# A nanobody against a PadR family regulator

A tyrosine on one of the target's helices lies at the center of this binding site, where the nanobody's CDR2 and CDR3 loops meet. Its ring offers a flat surface for nonpolar side chains, and its hydroxyl offers a hydrogen bond. The target is a PadR family transcriptional regulator from Actinomycetota.

Target sequence: MRGVLGLCVLRTVADGDTYGYAIAQGLERAGLGTVKGGTLYPLLSRFESAGLLEAQWEPGDGGPGRKHYRLTEDGHRELREGSARWARFADLTRTRLTGHPPATGPATTPRKQP

Starting nanobody (VHH): QWQLVESGGGLVQAGGSLRLSCTASGFIFGFDAFGWYRQTAGNEREWVALILSDGTTDYADSVKGRFTISRDNAKNTVYLQMNSLKPEDTAVYYCTALDIDKGRGEEYWYWGQGTPVTVSS

Predicted starting complex, target first:
């Protein structure tokens, strides 16, 4: 349950969609389709437990509260490094499947474009 | 106003078992998820287990294989069966419920008051 979906979740939180429903909508807007609660909420809980997300609880006074997420320093690092790993994997996979060289540079070494 | 009420906590020897219950007293409406968190003194709340309305469950790695979350819709109750308890499981256990309002684009988390669990060595 990690791969690219997890990186997209971290990115979505970094972009300001900080609670579960908003994150799900952000992923759908990004073209990842409908991400079900049965996939998303366990992933958020695991990221919280792993120290990649920090939960901010806004208590209700006898009523419901709100739970907002923020990336921790470890979360930002995983987003950055994980994205670079994924970009390299995507380039290698595209080359193997199509026989064409990578269209853009890897995420860790920016390339100049015309 | 309804509330989540936890029960079943207490003192137990290491290796023992407890079953926590969480009941929504008052009204019932469909919750999208129930979960359990725990908290030790001086620390943030730690996620333990989650159960979604479709029956999907997941657990923190530290309790996987020892704890089981389940739900009885007829009783409006969620359970946490805790087996093979260890001293590090000592905490106040909190039940939580998620209500997603798709029409408003919002989600709400409800919390119980907590039930203490002490595991002696």
């Amino acid at each position: 349950m990690r791969g690219v979906l997890g990186l997209c979740v971290l990115r979505t939180v970094a972009d300001g969609d900080t609670y579960g429903y908003a994150i799900a909508q952000g992923l759908e807007r990004a073209g990842l389709g409908t991400v079900k609660g049965g996939t998303l909420y366990p992933l958020l809980s695991r990221f919280e437990s792993a120290g990649l997300l920090e939960a901010q609880w806004e208590p209700g006074d006898g009523g419901p509260g709100r739970k907002h997420y923020r990336l921790t320093e470890d979360g930002h690092r995983e987003l950055r490094e994980g994205s670079a790993r994924w970009a390299r994997f995507a380039d290698l996979t595209r080359t193997r499947l199509t026989g064409h060289p990578p269209a853009t540079g890897p995420a860790t070494t920016p390339r100049k474009q015309p | 106003q309804w509330q989540l009420v936890e029960s079943g906590g207490g003192l137990v020897q290491a290796g023992g078992s407890l079953r926590l219950s969480c009941t929504a007293s008052g009204f019932i409406f469909g919750f999208d998820a129930f979960g359990w968190y725990r908290q030790t003194a001086g620390n943030e709340r730690e996620w333990v287990a989650l159960i979604l309305s479709d029956g999907t469950t997941d657990y923190a790695d530290s309790v996987k294989g020892r704890f089981t979350i389940s739900r009885d819709n007829a009783k409006n109750t969620v359970y946490l069966q805790m087996n093979s308890l260890k001293p590090e499981d000592t905490a106040v256990y909190y039940c939580t419920a998620l209500d997603i309002d798709k029409g408003r684009g919002e989600e709400y988390w409800y919390w119980g008051q907590g039930t203490p669990v002490t595991v002696s060595s």

Every structure and binding outcome here comes from computation rather than measurement. Residues are numbered sequentially along each chain, not by an antibody scheme. Each trial makes one or more substitutions in the incumbent, the best binder so far.

## CDR2 and the aromatic end of CDR3

Q: Trial 1 introduces D58P and L98F. True or false: compared with the starting design, predicted binding changes very little?

A: False; predicted binding deteriorates. In CDR2, D58 rests against target P42 and forms a salt bridge with target R46. Proline touches target G38 and P42 but has no charge to pair with the arginine. In CDR3, F98 meets target Y41, the central tyrosine, as leucine did. Binder W47 shifts from target R46 toward Y41 and P42, while binder L50 and L52 lose target P42. The missing salt bridge is a plausible cost, though either substitution could be responsible.

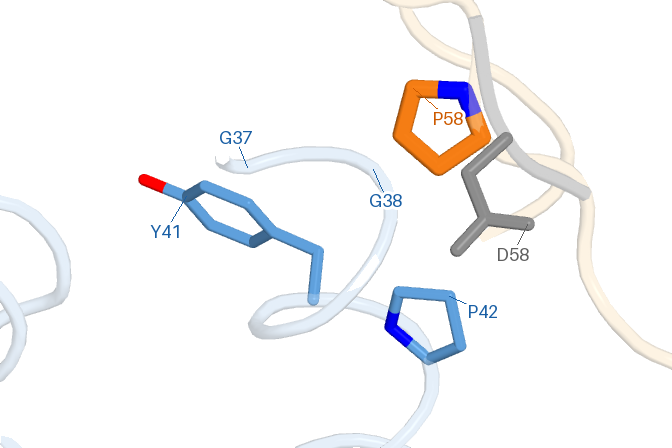
D58P with the old binder laid onto the new pose, showing the old side chain in gray, the new in orange, and target G37, G38, Y41 and P42 in blue. Dashes in these pictures mark polar contacts in a single prediction; a bond that most other predictions lack is treated as absent in the text.

Q: Trial 2 makes W109E in CDR3. Is this variant likely to gain or lose affinity?

A: It is likely to lose a great deal. W109 lies against target Y41, W57 and K67, and its backbone hydrogen bonds to that of target G65. The variant cannot be placed reliably on the target. A small, charged glutamate is probably a poor replacement for a broad ring among aromatic neighbors.

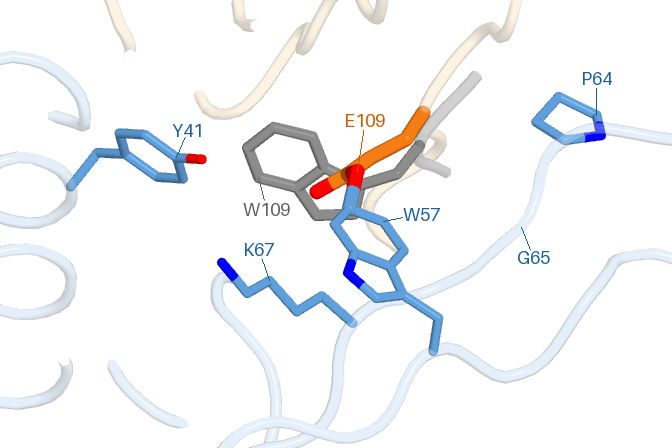
W109E with target Y41, W57, P64, G65 and K67.

Q: Trial 3 makes Y110I. Can you tell whether predicted affinity rises or falls relative to the incumbent?

A: Predicted affinity falls. Both tyrosine and isoleucine at this CDR3 position touch P64 in a target loop, so the contacts alone do not explain the loss. Aromatic rings often stack well against proline, which a branched chain may do less well.

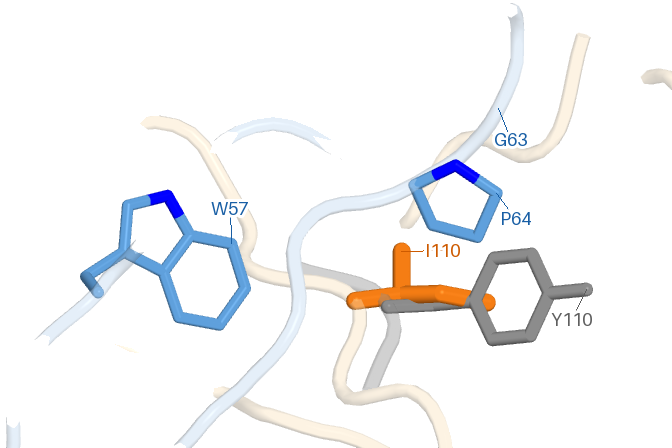
Y110I with target W57, G63 and P64.

Q: Trial 4 pairs T56R with Y108L. True or false: modelled binding stays close to the incumbent's?

A: False; modelled binding deteriorates sharply. In the incumbent, CDR2's T56 touches target G38, and CDR3's Y108 lies against target P64 and R66. No dependable arrangement emerges for the variant. Arginine may be awkward beside the helix, or leucine may cover the proline and arginine poorly, but the pair cannot separate these effects.

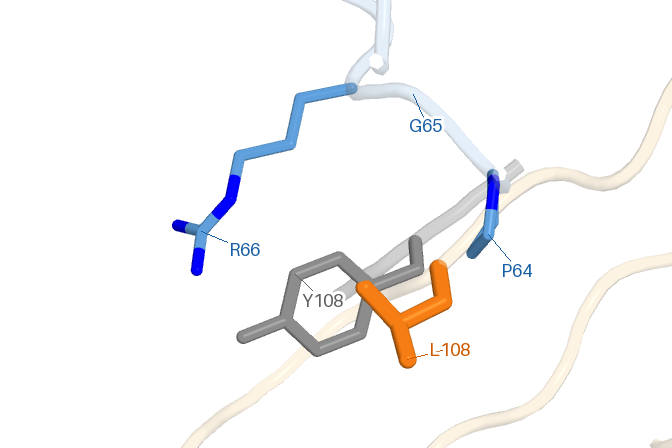
Y108L with target P64, G65 and R66.

Q: Trial 5 makes T56S alone. Would you expect it to gain or lose affinity?

A: Likely neither; predicted affinity holds, and the incumbent stays. Serine keeps threonine's hydroxyl but lacks its methyl group, and it only grazes target G38. That small contact appears to contribute little in this design.

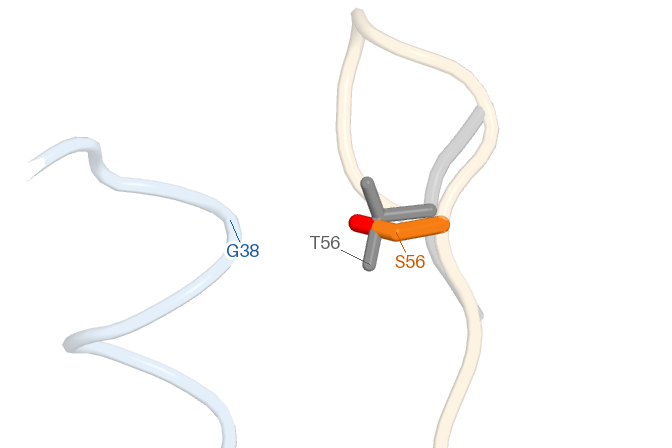
T56S with target G38.

## Around the target's tyrosines

Q: Trial 6 combines L50D and I100V. Does predicted affinity rise or fall against the incumbent?

A: Predicted affinity falls steeply. L50 in CDR2 covers target Y41 and P42, while I100 in CDR3 spans target Y21 and Y41. The variant has no trustworthy bound structure. Burying an aspartate against nonpolar rings is probably costly, and valine may be too short to span the tyrosines, but neither substitution is tested alone.

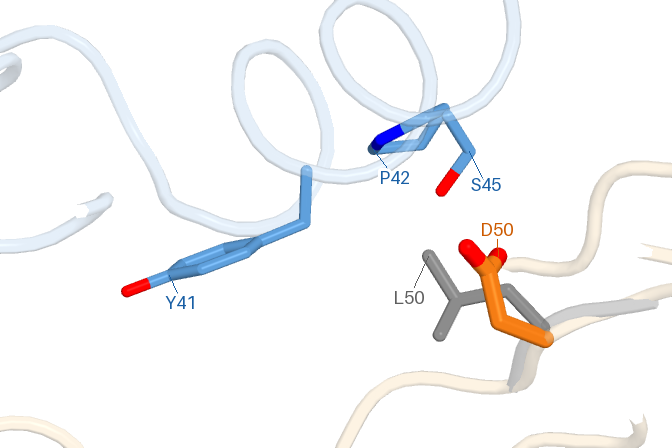
L50D, with the variant laid onto the earlier design's pose, beside target Y41, P42 and S45.

Q: Trial 7 makes L98V and I100L. True or false: these substitutions change predicted binding very little?

A: False; predicted binding is far weaker. Binder L98 and I100 both meet target Y41, and I100 also reaches target Y21. The variant's placement is too uncertain to read contacts from. Both replacements remain hydrophobic, which suggests that length and branching matter at one or both positions.

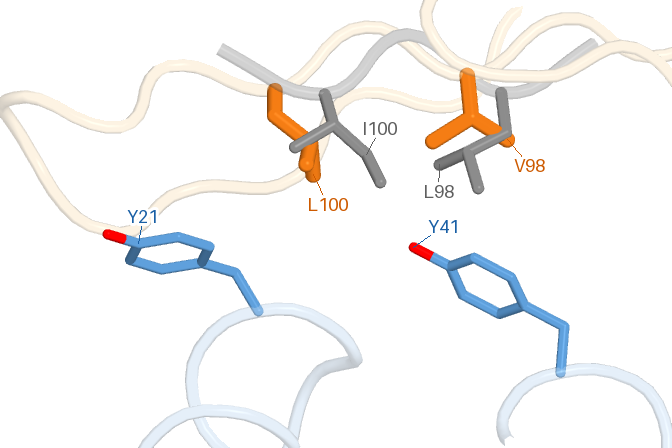
I100L and L98V with target Y21 and Y41.

Q: Trial 8 makes K102R in CDR3. Is a gain or a loss of affinity more likely?

A: A gain is likely, and K102R is carried forward in the new incumbent. Lysine and arginine both lie against target Y21, so no new partner accounts for the improvement. Arginine keeps the positive charge, and its flat guanidinium group may suit the aromatic ring better.

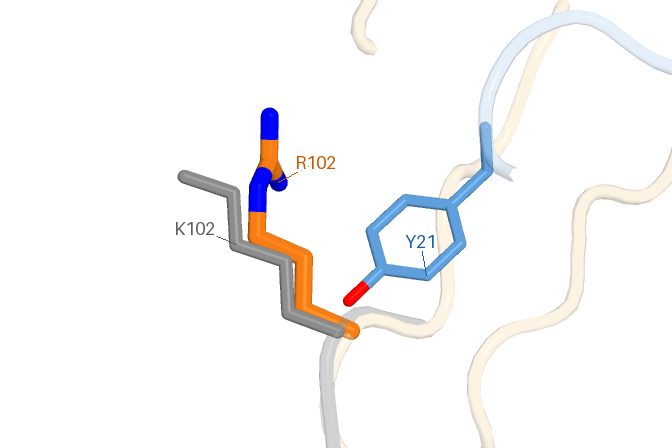
K102R with target Y21.

Q: Trial 9 makes G105P. Can you say whether the modelled variant loses or gains affinity?

A: It is predicted to lose affinity by a wide margin. The backbone of G105 in CDR3 hydrogen bonds to target Y19, and with proline no convincing complex forms in the model. Glycine takes little room and allows unusual backbone angles, and the loop may need either property here.

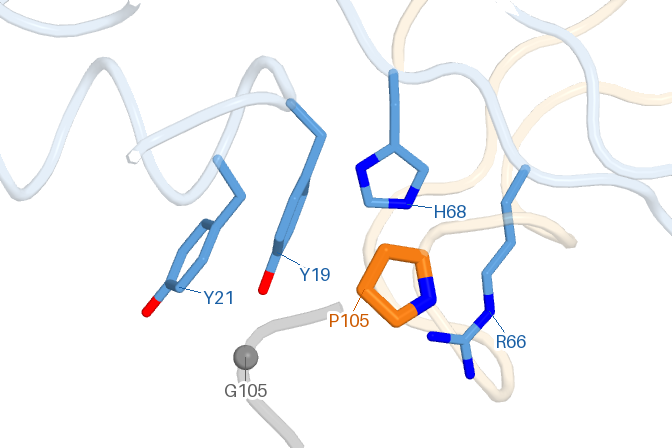
G105P, with the variant laid onto the earlier design's pose, beside target Y19, Y21, R66 and H68.

Q: Trial 10 combines T56I and R102I. True or false: computed binding hardly moves?

A: False; computed binding deteriorates greatly. The incumbent's T56 touches target G38 and its R102 lies on target Y21, but the variant's contacts cannot be assigned with confidence. Isoleucine at 102 gives up reach and positive charge beside the ring, a plausible cost, although T56I may contribute.

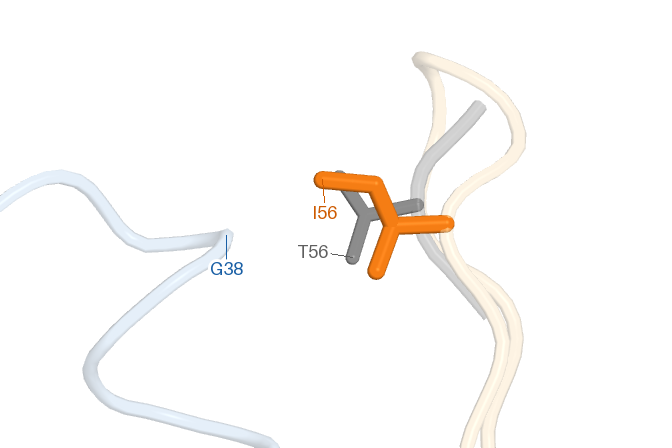
T56I with target G38.

Q: Trial 11 makes G105L. Is this variant likely to gain or lose affinity?

A: It is likely to lose heavily. As with proline, the model finds no reliable placement once the glycine that bonds to target Y19 is replaced. Leucine retains a backbone NH, so the shared problem is more probably added bulk or lost backbone freedom.

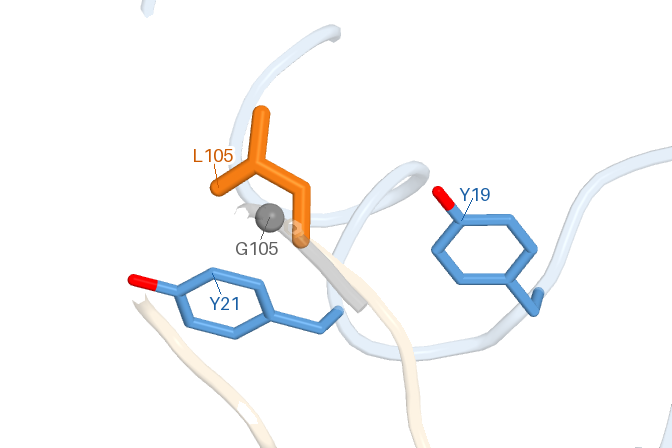
G105L with target Y19 and Y21.

Q: Trial 12 pairs L98M with R102W. Which way does predicted affinity move relative to the incumbent?

A: Predicted affinity drops a long way. Binder M98 still meets target Y41, and binder W102 still meets target Y21. Elsewhere, however, binder E107 no longer rests against target G20, and binder W109 loses target Y41. One or both substitutions may disturb the seating of CDR3 even while keeping their own contacts.

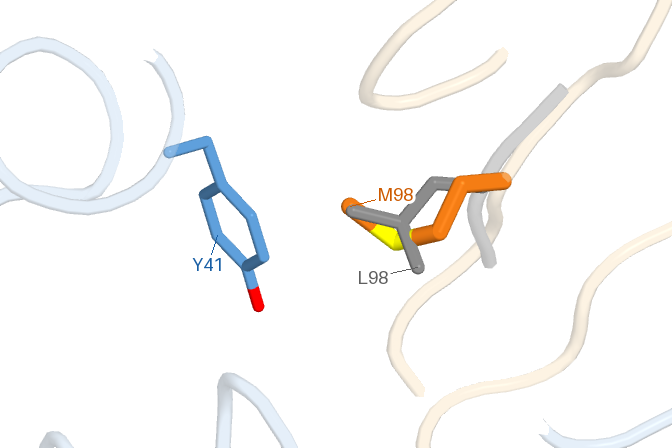
L98M with target Y41.

## The helical patch from target G37 to P42 and its surroundings

Q: Trial 13 makes S53K and T56V in CDR2. True or false: predicted binding is much the same as the incumbent's?

A: False; predicted binding deteriorates. Neither serine nor lysine at 53 has a lasting contact with the target, and valine at 56 touches target G38 as threonine did. The contacts do not explain the loss.

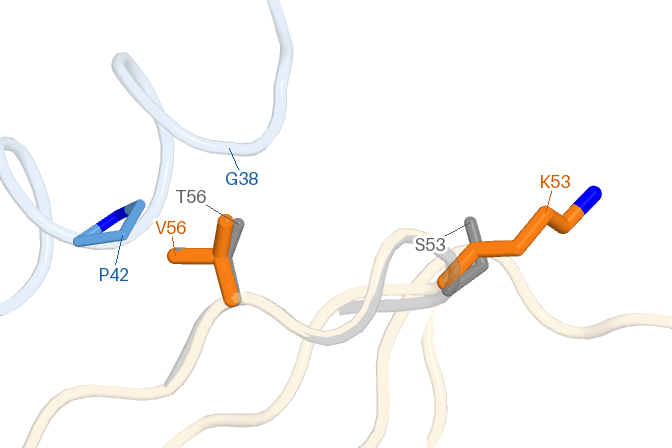
T56V and S53K with target G38 and P42.

Q: Trial 14 combines A33E and W109Y. Should we expect a gain or a loss of affinity?

A: A gain is expected, and both substitutions join the incumbent. In CDR1, A33 has no stable contact, whereas E33 just brushes target Y41. Y109 retains the contacts with target W57 and K67 and the backbone bond to target G65, but leaves Y41. Binder L50 also loses target Y41, and binder L52 loses target G37 and Y41. A smaller ring thus seems sufficient at 109, but these changes do not explain the gain, and neither substitution can take sole credit.

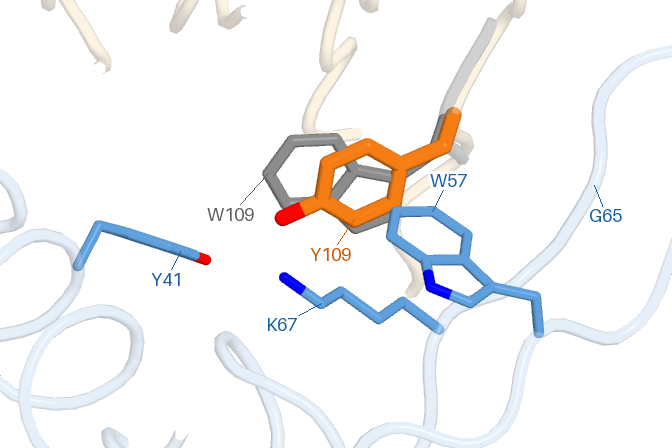
W109Y with target Y41, W57, G65 and K67.

Q: Trial 15 makes L52M and T56V. Can you tell whether computed affinity rises or falls?

A: Computed affinity rises, and both are carried forward. Binder L52 touches target G38 and P42, while the longer, flexible methionine also reaches G37 and Y41. Binder T56 by now only skims target G38 and P42, whereas valine settles against G38. Better nonpolar coverage of the helix is a reasonable explanation. T56V also appears in the losing pair of trial 13, so its own contribution is unresolved.

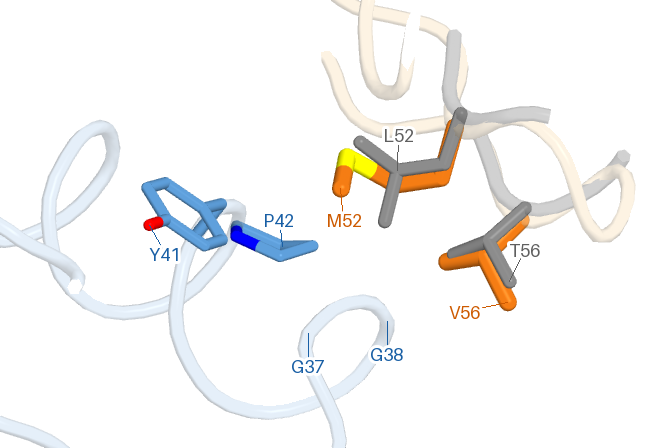
L52M and T56V with target G37, G38, Y41 and P42.

## CDR1 and CDR3 at the rim

Q: Trial 16 makes D99Y. True or false: compared with the incumbent, predicted binding changes very little?

A: True, and the incumbent stays. Although it sits between binder L98 and I100, position 99 makes no persistent target contact as either aspartate or tyrosine. That probably explains why such a large chemical change is tolerated.

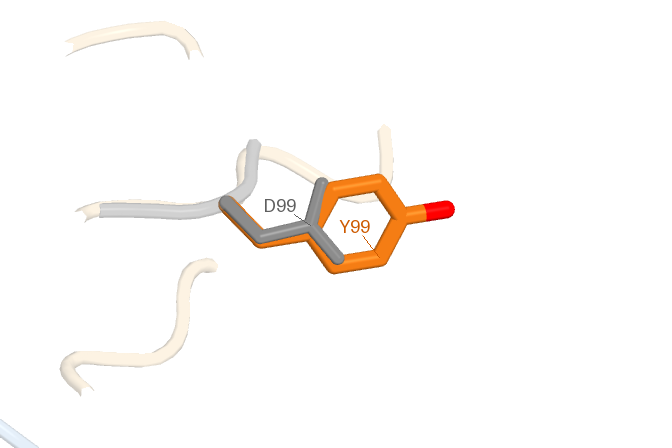
D99Y, with no target residue close enough to be drawn.

Q: Trial 17 pairs G30I with E33L in CDR1. Is the variant likely to gain or lose affinity?

A: Likely neither; predicted affinity holds, and the pair is not kept. Position 30 has no regular target partner before or after. L33 makes fuller contact with target Y41 than glutamate does, while binder W47 loses target S49. The negative charge at 33 therefore seems dispensable.

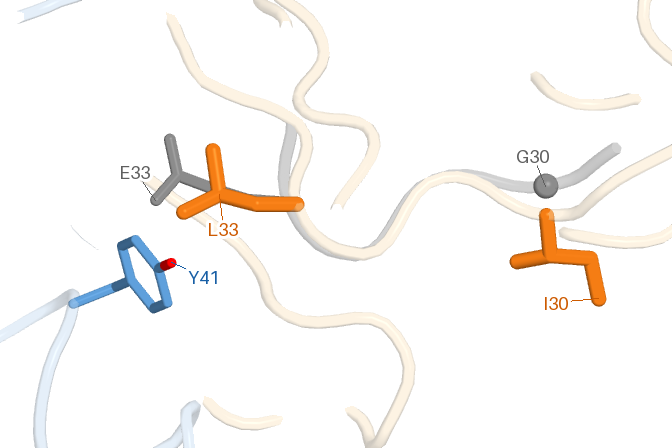
E33L and G30I with target Y41.

Q: Trial 18 makes G30I alone. Does it lose or gain predicted affinity relative to the incumbent?

A: Neither gain nor loss is predicted, so the incumbent remains. Isoleucine, like glycine, forms no lasting target contact. Target R46 loses its hydrogen bond to the backbone of binder Y59 and its salt bridge with binder D61, which suggests that these links are not decisive.

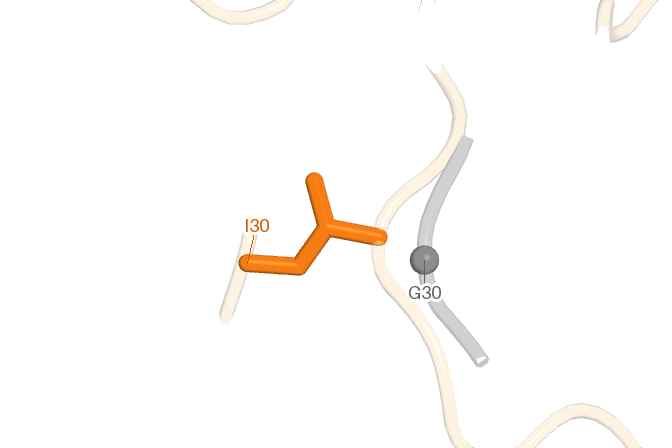
G30I, with no target residue near enough to be shown.

## The whole interface

The best design overall comes from trial 15 and carries A33E, L52M, T56V, K102R and W109Y. Its predicted binding is far better than the starting design's, and its interface is modelled with confidence.

Final sequence: QWQLVESGGGLVQAGGSLRLSCTASGFIFGFDEFGWYRQTAGNEREWVALIMSDGVTDYADSVKGRFTISRDNAKNTVYLQMNSLKPEDTAVYYCTALDIDRGRGEEYYYWGQGTPVTVSS

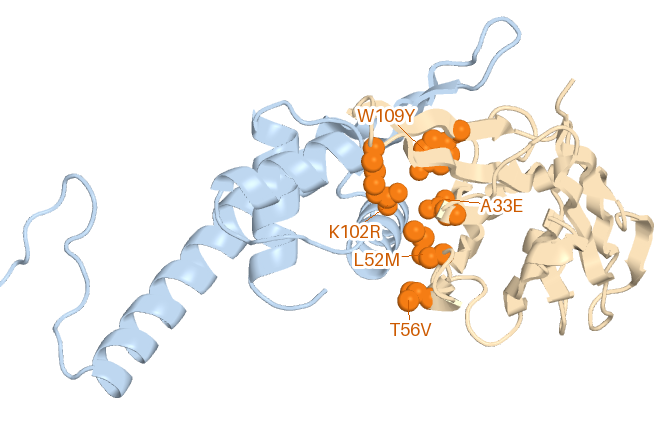
The final complex, with the target pale blue, the binder pale orange and the side chains that differ from the start as orange spheres.

The predictions favor closely fitted nonpolar side chains around target Y41 and its helix: binder L50, M52, V56, L98 and I100. Beside target Y21, they favor arginine at binder position 102, the only improvement traced to a single substitution. Along target W57 and the stretch from P64 to K67, they favor aromatic residues at binder positions 108 to 110, with tyrosine serving at each.

The favored design also keeps a polar network. Binder E107 hydrogen bonds to target Y41 and the backbone of target G20 and Y21, binder E106 pairs with target R66, and binder D58 pairs with target R46. In the framework, Y37 and W111 meet target W57, and W47 covers target S45, R46 and S49. None of these binder residues is tested alone.

Binder positions 30 and 99 appear tolerant, but the substitutions tried there bring no predicted gain. The predictions favor keeping glycine at 105 and avoiding glutamate at 109 or isoleucine at 110. With less certainty, because the evidence comes from paired substitutions, they also argue against a charge at 50, proline at 58, reshaping 98 or 100, a bulky uncharged residue at 102, and removing the ring at 108.